Designing a minibinder against a PIN-like protein from Mobiluncus mulieris

The target was a DUF5615 family PIN-like protein from Mobiluncus mulieris. Its binding site was made largely of loops, bordered by helices and strands that carried several charged side chains.

Target sequence: MPKARFFIDRCLESPSLIKGLREAGLDVVTMRDVFGDRGEQVTDLEWLRYCGQHNLIALTKDSRISRNQVEREAVIANKVRYVRTTAAGLRIDMIQDRILQHRKKLENLINQAGPTFHKIDGFGFTNETLKMLKKSQHPSNQ

Starting binder, 66 residues in three helices: MKTVAELKAEYYELFDEQEDRMYAWAKENGVKDSIADDKFYEKFPEDAEKLQGYEKRIHELEAAEQ

Modelled complex:
């Protein structure tokens, strides 16, 4: 069974977080690992396409995915396994703890076909896939 | 007398409201979306405390039900 690999979006690209996730045994790659110095100029479309092409589970902090149809469509088109975490002003070590609390569920995402949308918050690990697919359809969807 | 379900609904409504304010504030102040939540909650820590208060209350109620 393939081991899950995670792509860390730039909003979570803290050296201490990356170190903590790797020390816990997660296989993570970062925006800087993949795109180097141009990482700040990489669009959401570009890194989401990269995730789809390389079978990476996308891990990001609070994104505007619910308001960003282009980003949602990129996740869908590239069949990305997408996970967002809510920060709500949490320190980076608390964000790390929240991610690792759901490590088993996160790693098991490799066993599901994308696209998937999940949210990590203070209440758990929630599947948002159906909700996000519905948001990508126009308002007359019956 | 609020239930766990009612408190979660309030939490998510408040979170959505704060997210709307956060990105409006970030646009108005020239703050990049990638650091908007860090800067927003640094400037408005009481908003983070409101969300964390809901989480704490809900966890306490869920623990009491077990």
């Amino acid at each position: 069974m393939p081991k899950a690999r995670f792509f860390i979006d730039r909003c979570l690209e803290s050296p201490s977080l990356i170190k903590g996730l790797r020390e816990a045994g997660l296989d993570v790659v970062t925006m800087r690992d993949v795109f180097g110095d141009r990482g700040e100029q990489v669009t959401d479309l570009e890194w989401l396409r990269y995730c789809g092409q390389h079978n990476l589970i996308a891990l990001t902090k609070d994104s505007r995915i619910s308001r960003n149809q282009v980003e949602r469509e990129a996740v869908i088109a590239n069949k990305v396994r997408y996970v967002r975490t809510t920060a709500a002003g949490l320190r980076i070590d608390m964000i790390q703890d929240r991610i690792l609390q759901h490590r088993k569920k996160l790693e098991n995402l490799i066993n599901q076909a994308g696209p998937t949308f999940h949210k990590i918050d203070g209440f758990g690990f929630t599947n948002e896939t159906l909700k996000m697919l519905k948001k990508s359809q126009h308002p007359s969807n019956q | 007398m609020k239930t766990v379900a009612e408190l979660k609904a309030e939490y998510y409504e408040l979170f959505d409201e704060q997210e709307d304010r956060m990105y409006a504030w970030a646009k108005e102040n020239g703050v990049k979306d990638s650091i908007a939540d860090d800067k927003f909650y640094e400037k408005f820590p009481e908003d983070a405390e409101k969300l964390q208060g809901y989480e704490k209350r809900i966890h306490e109620l869920e623990a009491a039900e077990q």

At the start, binder residues K8, Y11, Y12, E55, I58 and H59 gathered around target F123, while binder Y41, L51 and Q52 lay along the target loop running from A87 to R91. Acidic binder side chains formed salt bridges with target K61, R64, R67 and R98. Every structure and effect on binding described here is a prediction model's presumably reasonable guess, and none was measured. Each round altered the best design so far, called the parent, and was judged against it.

Round 1 made the changes F15S and D37N, and predicted affinity was higher. In the binder's first helix, F15 had rested on target T86, which the small serine only grazed. In the second helix, N37 replaced a salt bridge to target K61 with a hydrogen bond and also bonded to the backbone of target A87 and L90. An amide can both donate and accept hydrogen bonds, which may suit this loop. Binder D38 also gained a hold on target R91 and I92. Both changes were carried forward, though their effects could not be separated.

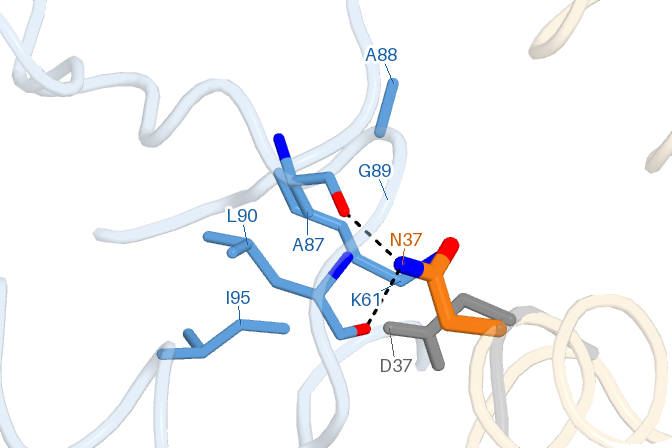
D37N near target K61, A87 and L90, with the old binder laid onto the new pose, the old side chain gray, the new one orange and target residues blue. Each close-up shows one of several predicted models, with close polar atoms joined by dashes; only those that persist from model to model count as bonds in the text.

Round 2 combined N37E, Y41M and Q52R, giving a far poorer predicted binder. In the parent, all three positions had hydrogen bonded to the target's backbone, N37 at A87 and L90, and Y41 and Q52 at G89. The variant could not be placed reliably, so its contacts were unknown, but disturbing these bonds together was a plausible cause. The parent was kept.

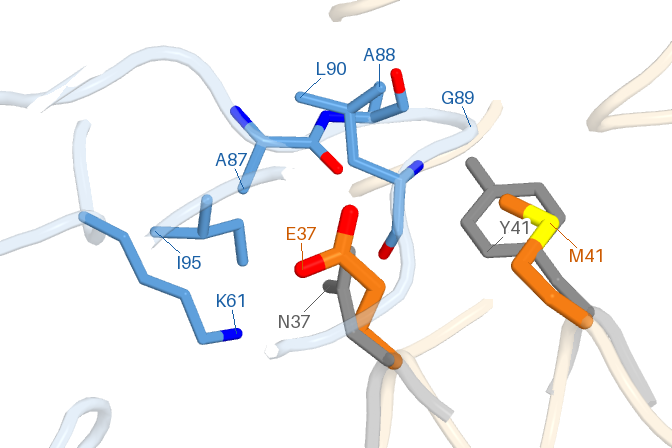
N37E and Y41M near target K61 and A87 to L90, with the variant laid onto the parent's pose.

With Y11F, D33S and E65Q, the design in round 3 was predicted to bind more tightly. Binder Y11 had touched target F123, and F11 reached target T86 and A88 as well, perhaps settling more easily without a hydroxyl. In the loop after the first helix, D33 had lain against target C11, whereas S33 met target R10 and hydrogen bonded to target E40. Neighboring binder S34 gained a backbone hydrogen bond to R10. Binder position 65 made no lasting contact in either form. All three changes entered the parent.

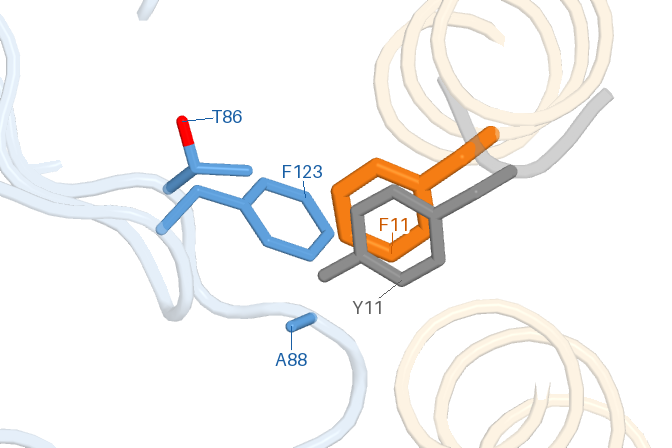
Y11F beside target T86, A88 and F123.

Round 4 put A48P and L51Q into the third helix, and predicted affinity was lower. P48 touched target G89 as alanine had, but Q51 only brushed target A88, where leucine had been seated. Binder F11 also lost A88. A polar side chain may have served this small nonpolar spot poorly, and proline may have strained the helix. Neither change was kept.

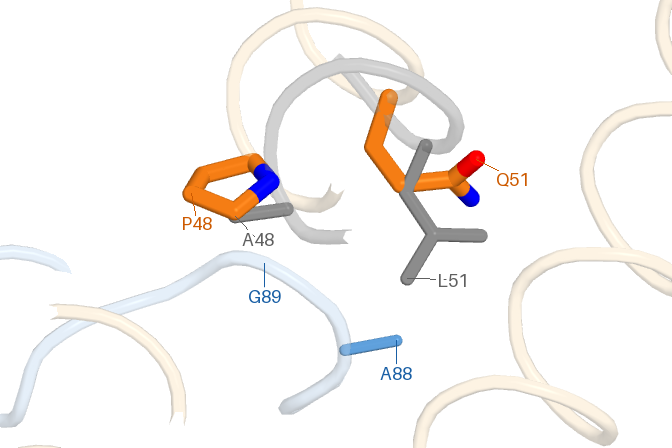
A48P and L51Q beside target A88 and G89.

Round 5 introduced M22E and S33R and produced a better predicted binder. M22, in the first helix, had hardly reached target K61, whereas E22 formed a salt bridge with it. R33 stayed against target R10 but gave up the hydrogen bonds to target E40 and brought like charges together. The salt bridge was thus the more obvious explanation, although it was never tested alone. Both changes were carried forward.

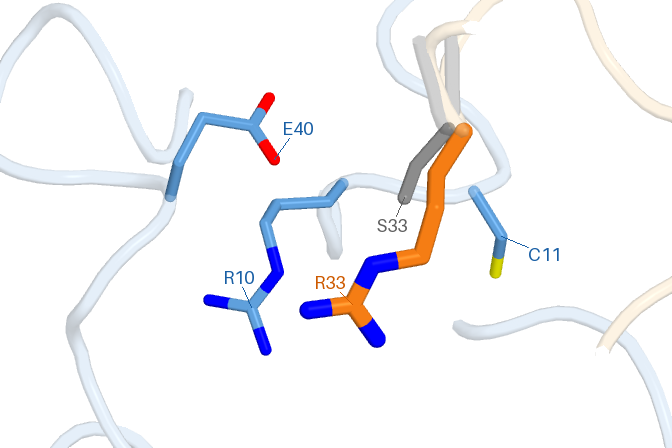
S33R near target R10, C11 and E40.

In round 6, E42R and L51D gave a design predicted to bind more weakly. E42, in the second helix, had grazed target R91, and R42 found no steady partner. D51 kept leucine's contact with target A88 and added a hydrogen bond to the backbone of target G89, but binder F11 and Y12 lost contacts. The cost of drawing a charge out of water may have outweighed the new bond. The parent stood.

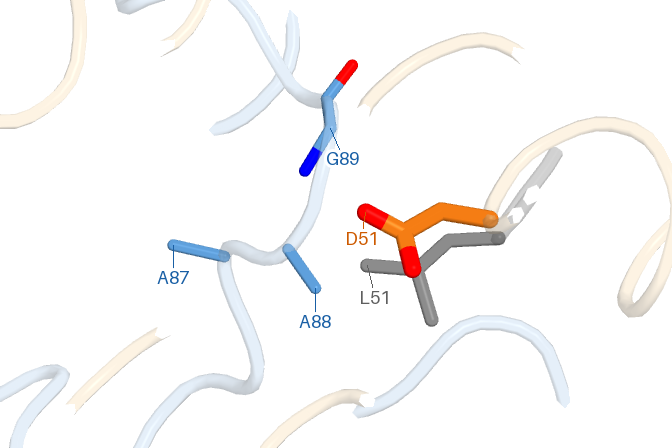
L51D beside target A87, A88 and G89.

Round 7 tried D20Y and D38Y, and predicted affinity was much lower. In the first helix, Y20 traded a salt bridge with target R67 for contact with target I65. D38 had sat against target R91 and I92 and hydrogen bonded to the I92 backbone. Y38 touched target S14, I92 and I95 without that bond. The rings apparently could not make up for the specific polar interactions they replaced, and both were discarded.

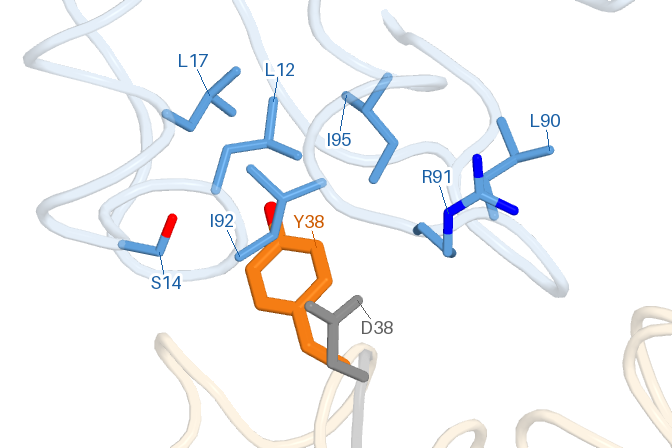
D38Y among target S14, R91, I92 and I95.

E22R and D38P, in round 8, made a far poorer predicted binder. Reversing the charge at binder position 22 moved its salt bridge from target K61 to target D62. P38 left target R91 and I92 and only skimmed K61. Proline has no side-chain hydrogen bond acceptor and can distort a helix, either of which could have contributed. The parent was unchanged.

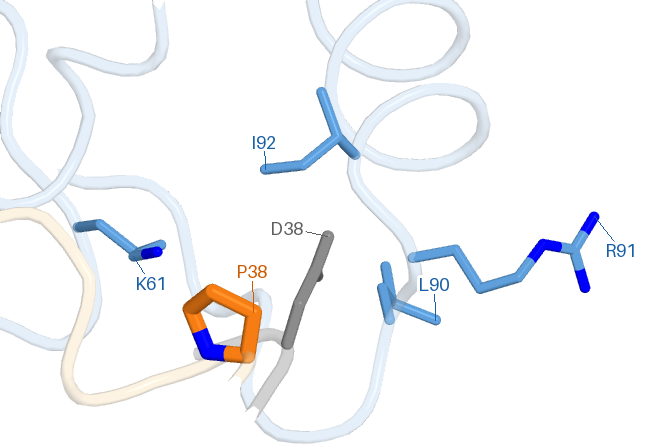
D38P near target K61, L90, R91 and I92.

Round 9 brought together Y23K, A26F and E55L, and the variant was predicted to bind much more weakly. Binder Y23 had leaned on target R64, and K23 put a positive charge beside that arginine. Binder position 26 had no steady contact before or after. In the third helix, L55 still touched target F123 but lost glutamate's salt bridge to target R98. Poorer charge matching at both places was a likely reason, and the changes were dropped.

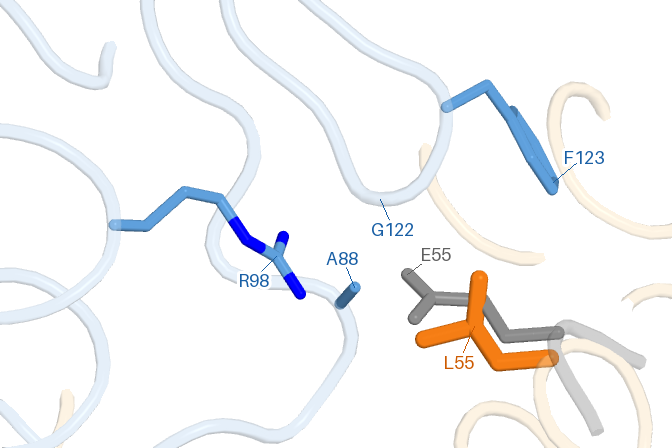
E55L near target R98, G122 and F123.

Round 10 tested Y23F and S34A, leaving predicted affinity about the same. F23 lay against target R64 just as tyrosine had, suggesting that the hydroxyl was dispensable. A34 kept serine's contact with target E13, though the backbone hydrogen bond to target R10 disappeared. With no clear gain, the parent was retained.

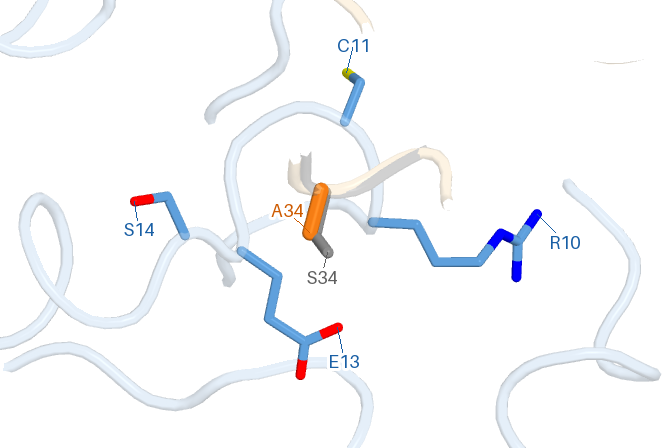
S34A beside target R10, C11, E13 and S14.

Predicted affinity was lower in round 11, which paired S15Y with H59P. In the parent, S15 hydrogen bonded to the backbone of target A87. Y15 kept that bond, added another to the backbone of target K61 and touched target T86. P59 remained on target F123 but lost histidine's bond to the backbone of target G122. That loss, or proline's disruption of the third helix, may have masked any benefit from tyrosine. Neither change was adopted.

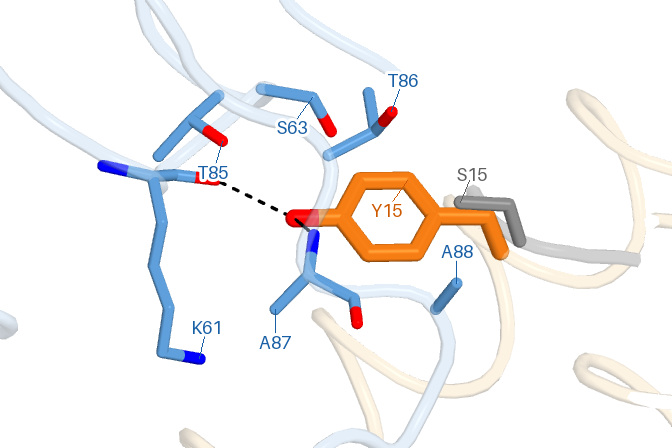
S15Y near target K61, T86 and A87.

Round 12 made E19H and D38M, yielding a much poorer predicted binder. From the first helix, E19 had hydrogen bonded to the side chain of target S63 and the backbone of target S63 and A87, despite lying near the negative target D62. H19 touched target K61 and S63 without those bonds, and M38 had no stable contact at all. Two polar anchors seemed to have been removed at once, and the parent remained.

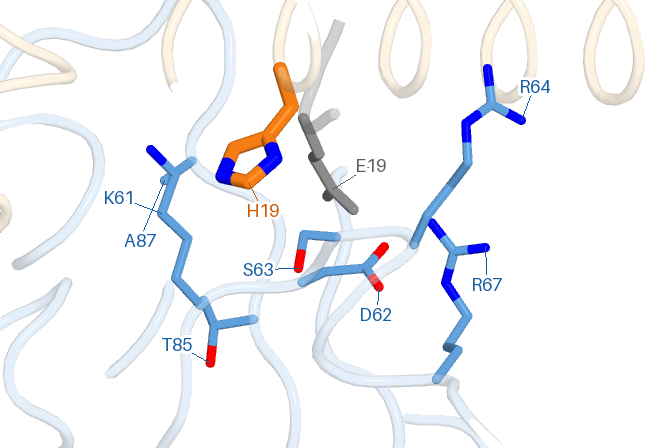
E19H near target K61, D62, S63 and A87.

After E19K and D20N in round 13, the design was predicted to bind more weakly. K19 touched target D62, but it lost glutamate's hydrogen bonds and came close to the positive target K61. N20 exchanged the salt bridge with target R67 for a hydrogen bond to target R64. Relieving one repulsion had apparently created another, since D62 sits among basic residues. Both changes were set aside.

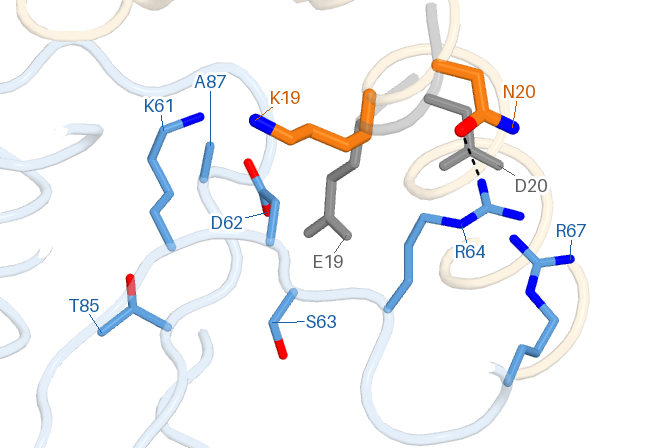
E19K and D20N near target K61, D62, R64 and R67.

Round 14 introduced Y41E and I58W, and predicted affinity was far lower. Y41 had covered target G89, whereas E41 lay against target R91. W58 met target F123 as isoleucine had, while binder F11, Y12 and S15 lost contacts along target T86 to A88. Glycine leaves the backbone open to a flat ring, so losing tyrosine may have mattered, as may tryptophan's bulk. The variant was not kept.

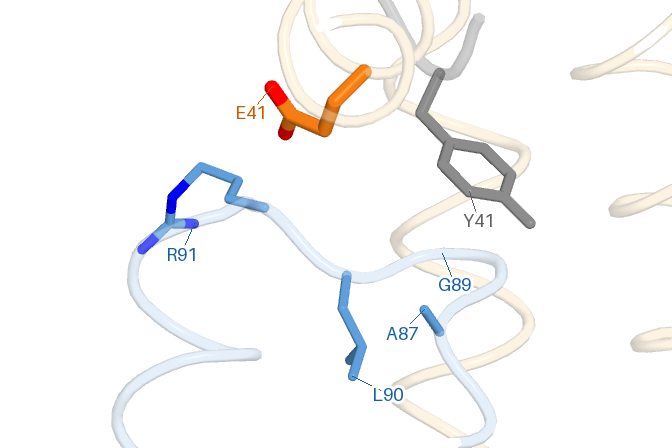
Y41E beside target G89, L90 and R91.

The E19R and L51W variant of round 15 was a poorer predicted binder. R19 bonded to the backbone of target D62, but gave up the bonds to target S63 and A87 and approached the like-charged target R64. W51 spread from target A88 onto G89, while binder F11 lost A88. The larger side chains may have unsettled the fit around them, and the parent stayed in place.

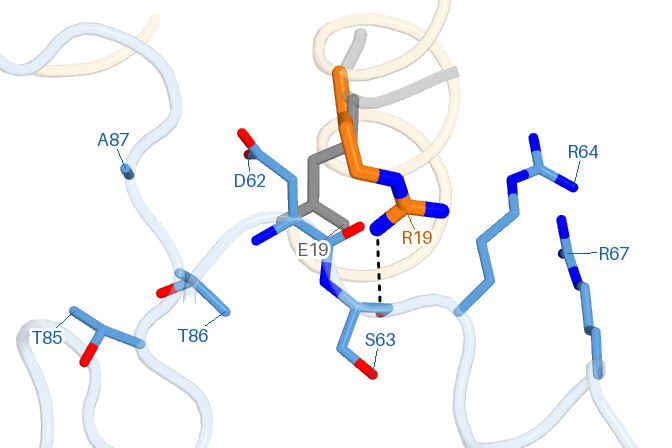
E19R near target D62, S63, R64 and A87.

Round 16 placed Q52D and E55L in the third helix, and predicted affinity was lower. The shorter D52 lost glutamine's hydrogen bond to the backbone of target G89. L55 touched target G122 and F123 but again could not pair with target R98. Nonpolar contact seemed an inadequate substitute for these polar links, and neither change was retained.

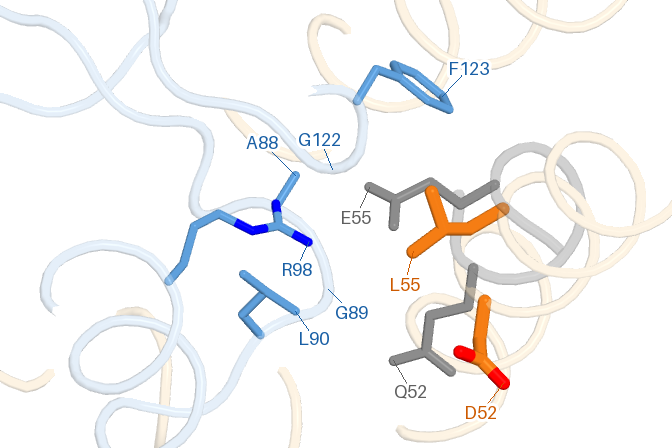
E55L and Q52D near target G89, R98, G122 and F123.

With L51N and E55S, the design in round 17 was predicted to bind far more weakly. N51 stayed on target A88, bonded to its backbone and reached target G89. S55, however, lost both target R98 and F123, presumably because serine is uncharged and short. As in round 6, a new hydrogen bond at binder position 51 came with the loss of contact between binder F11 and A88. The parent was kept.

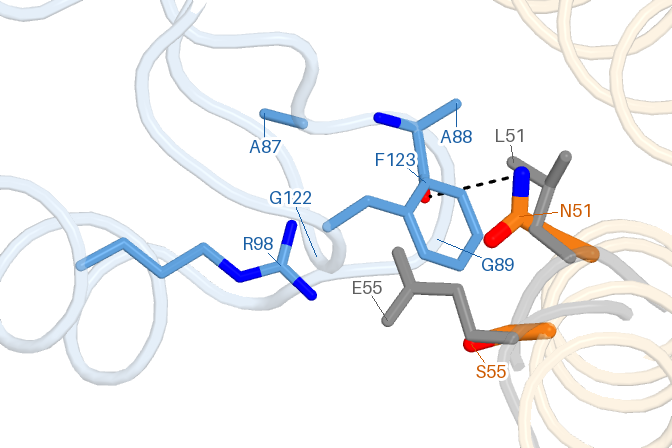
L51N and E55S near target A88, G89, R98 and F123.

Round 18 combined E19Y and A48N, and the result was a much poorer predicted binder. Y19 lay across target K61, D62 and R64 but made none of glutamate's hydrogen bonds. N48 touched target G89 as alanine had. The lost bonds at binder position 19 were the likelier cause, in keeping with the other replacements there, and the changes were rejected.

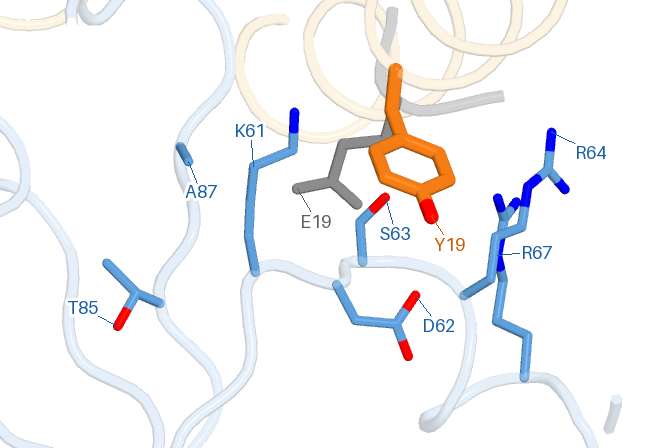
E19Y near target K61, D62, S63 and R64.

The best design overall was the parent formed in round 5, which differed from the start by Y11F, F15S, M22E, D33R, D37N and E65Q. Its predicted affinity was far higher than that of the starting binder, and its interface was modelled with confidence.

Final sequence: MKTVAELKAEFYELSDEQEDREYAWAKENGVKRSIANDKFYEKFPEDAEKLQGYEKRIHELEAAQQ

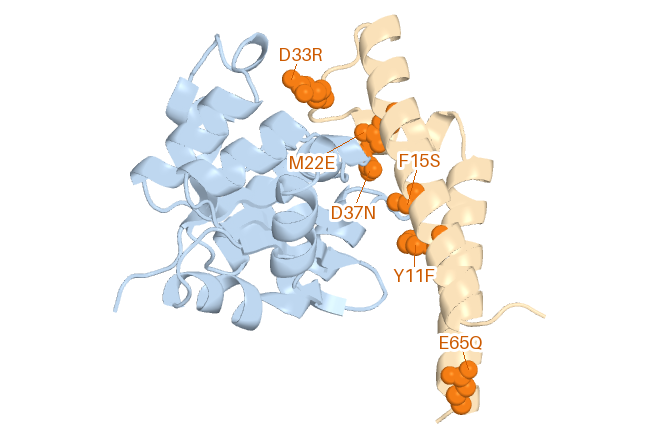
The whole final complex, with the target pale blue, the binder pale orange and the side chains that differ from the start shown as orange spheres.

The predictions favored a binder that hydrogen bonded to the target's backbone from A87 to I92. In the best design this work fell to polar side chains: S15 and E19 at target A87, Q52 at target G89, N37 at target L90 and D38 at target I92. Around them, acidic residues matched the target's positive charges, with binder D16 and D20 facing R67, binder E22 facing K61 and binder E55 facing R98. Because changes always came in groups, each preference remained an inference, best supported at binder E19, D38, L51 and E55, where every replacement accompanied lower predicted affinity.

The favored design also had rings or nonpolar side chains at binder F11, Y12 and I58 around target F123, with binder H59 bonding to the backbone nearby. It placed binder F11 and L51 on target A88, binder Y41 over target G89, and an aromatic ring at binder position 23, where phenylalanine appeared to serve as well as tyrosine, against target R64. The predictions argued against prolines in the contacting helices, polar or oversized replacements for binder L51, positive charges beside target K61 and R64, and trading a well-placed acidic side chain for a larger one that merely touched the target.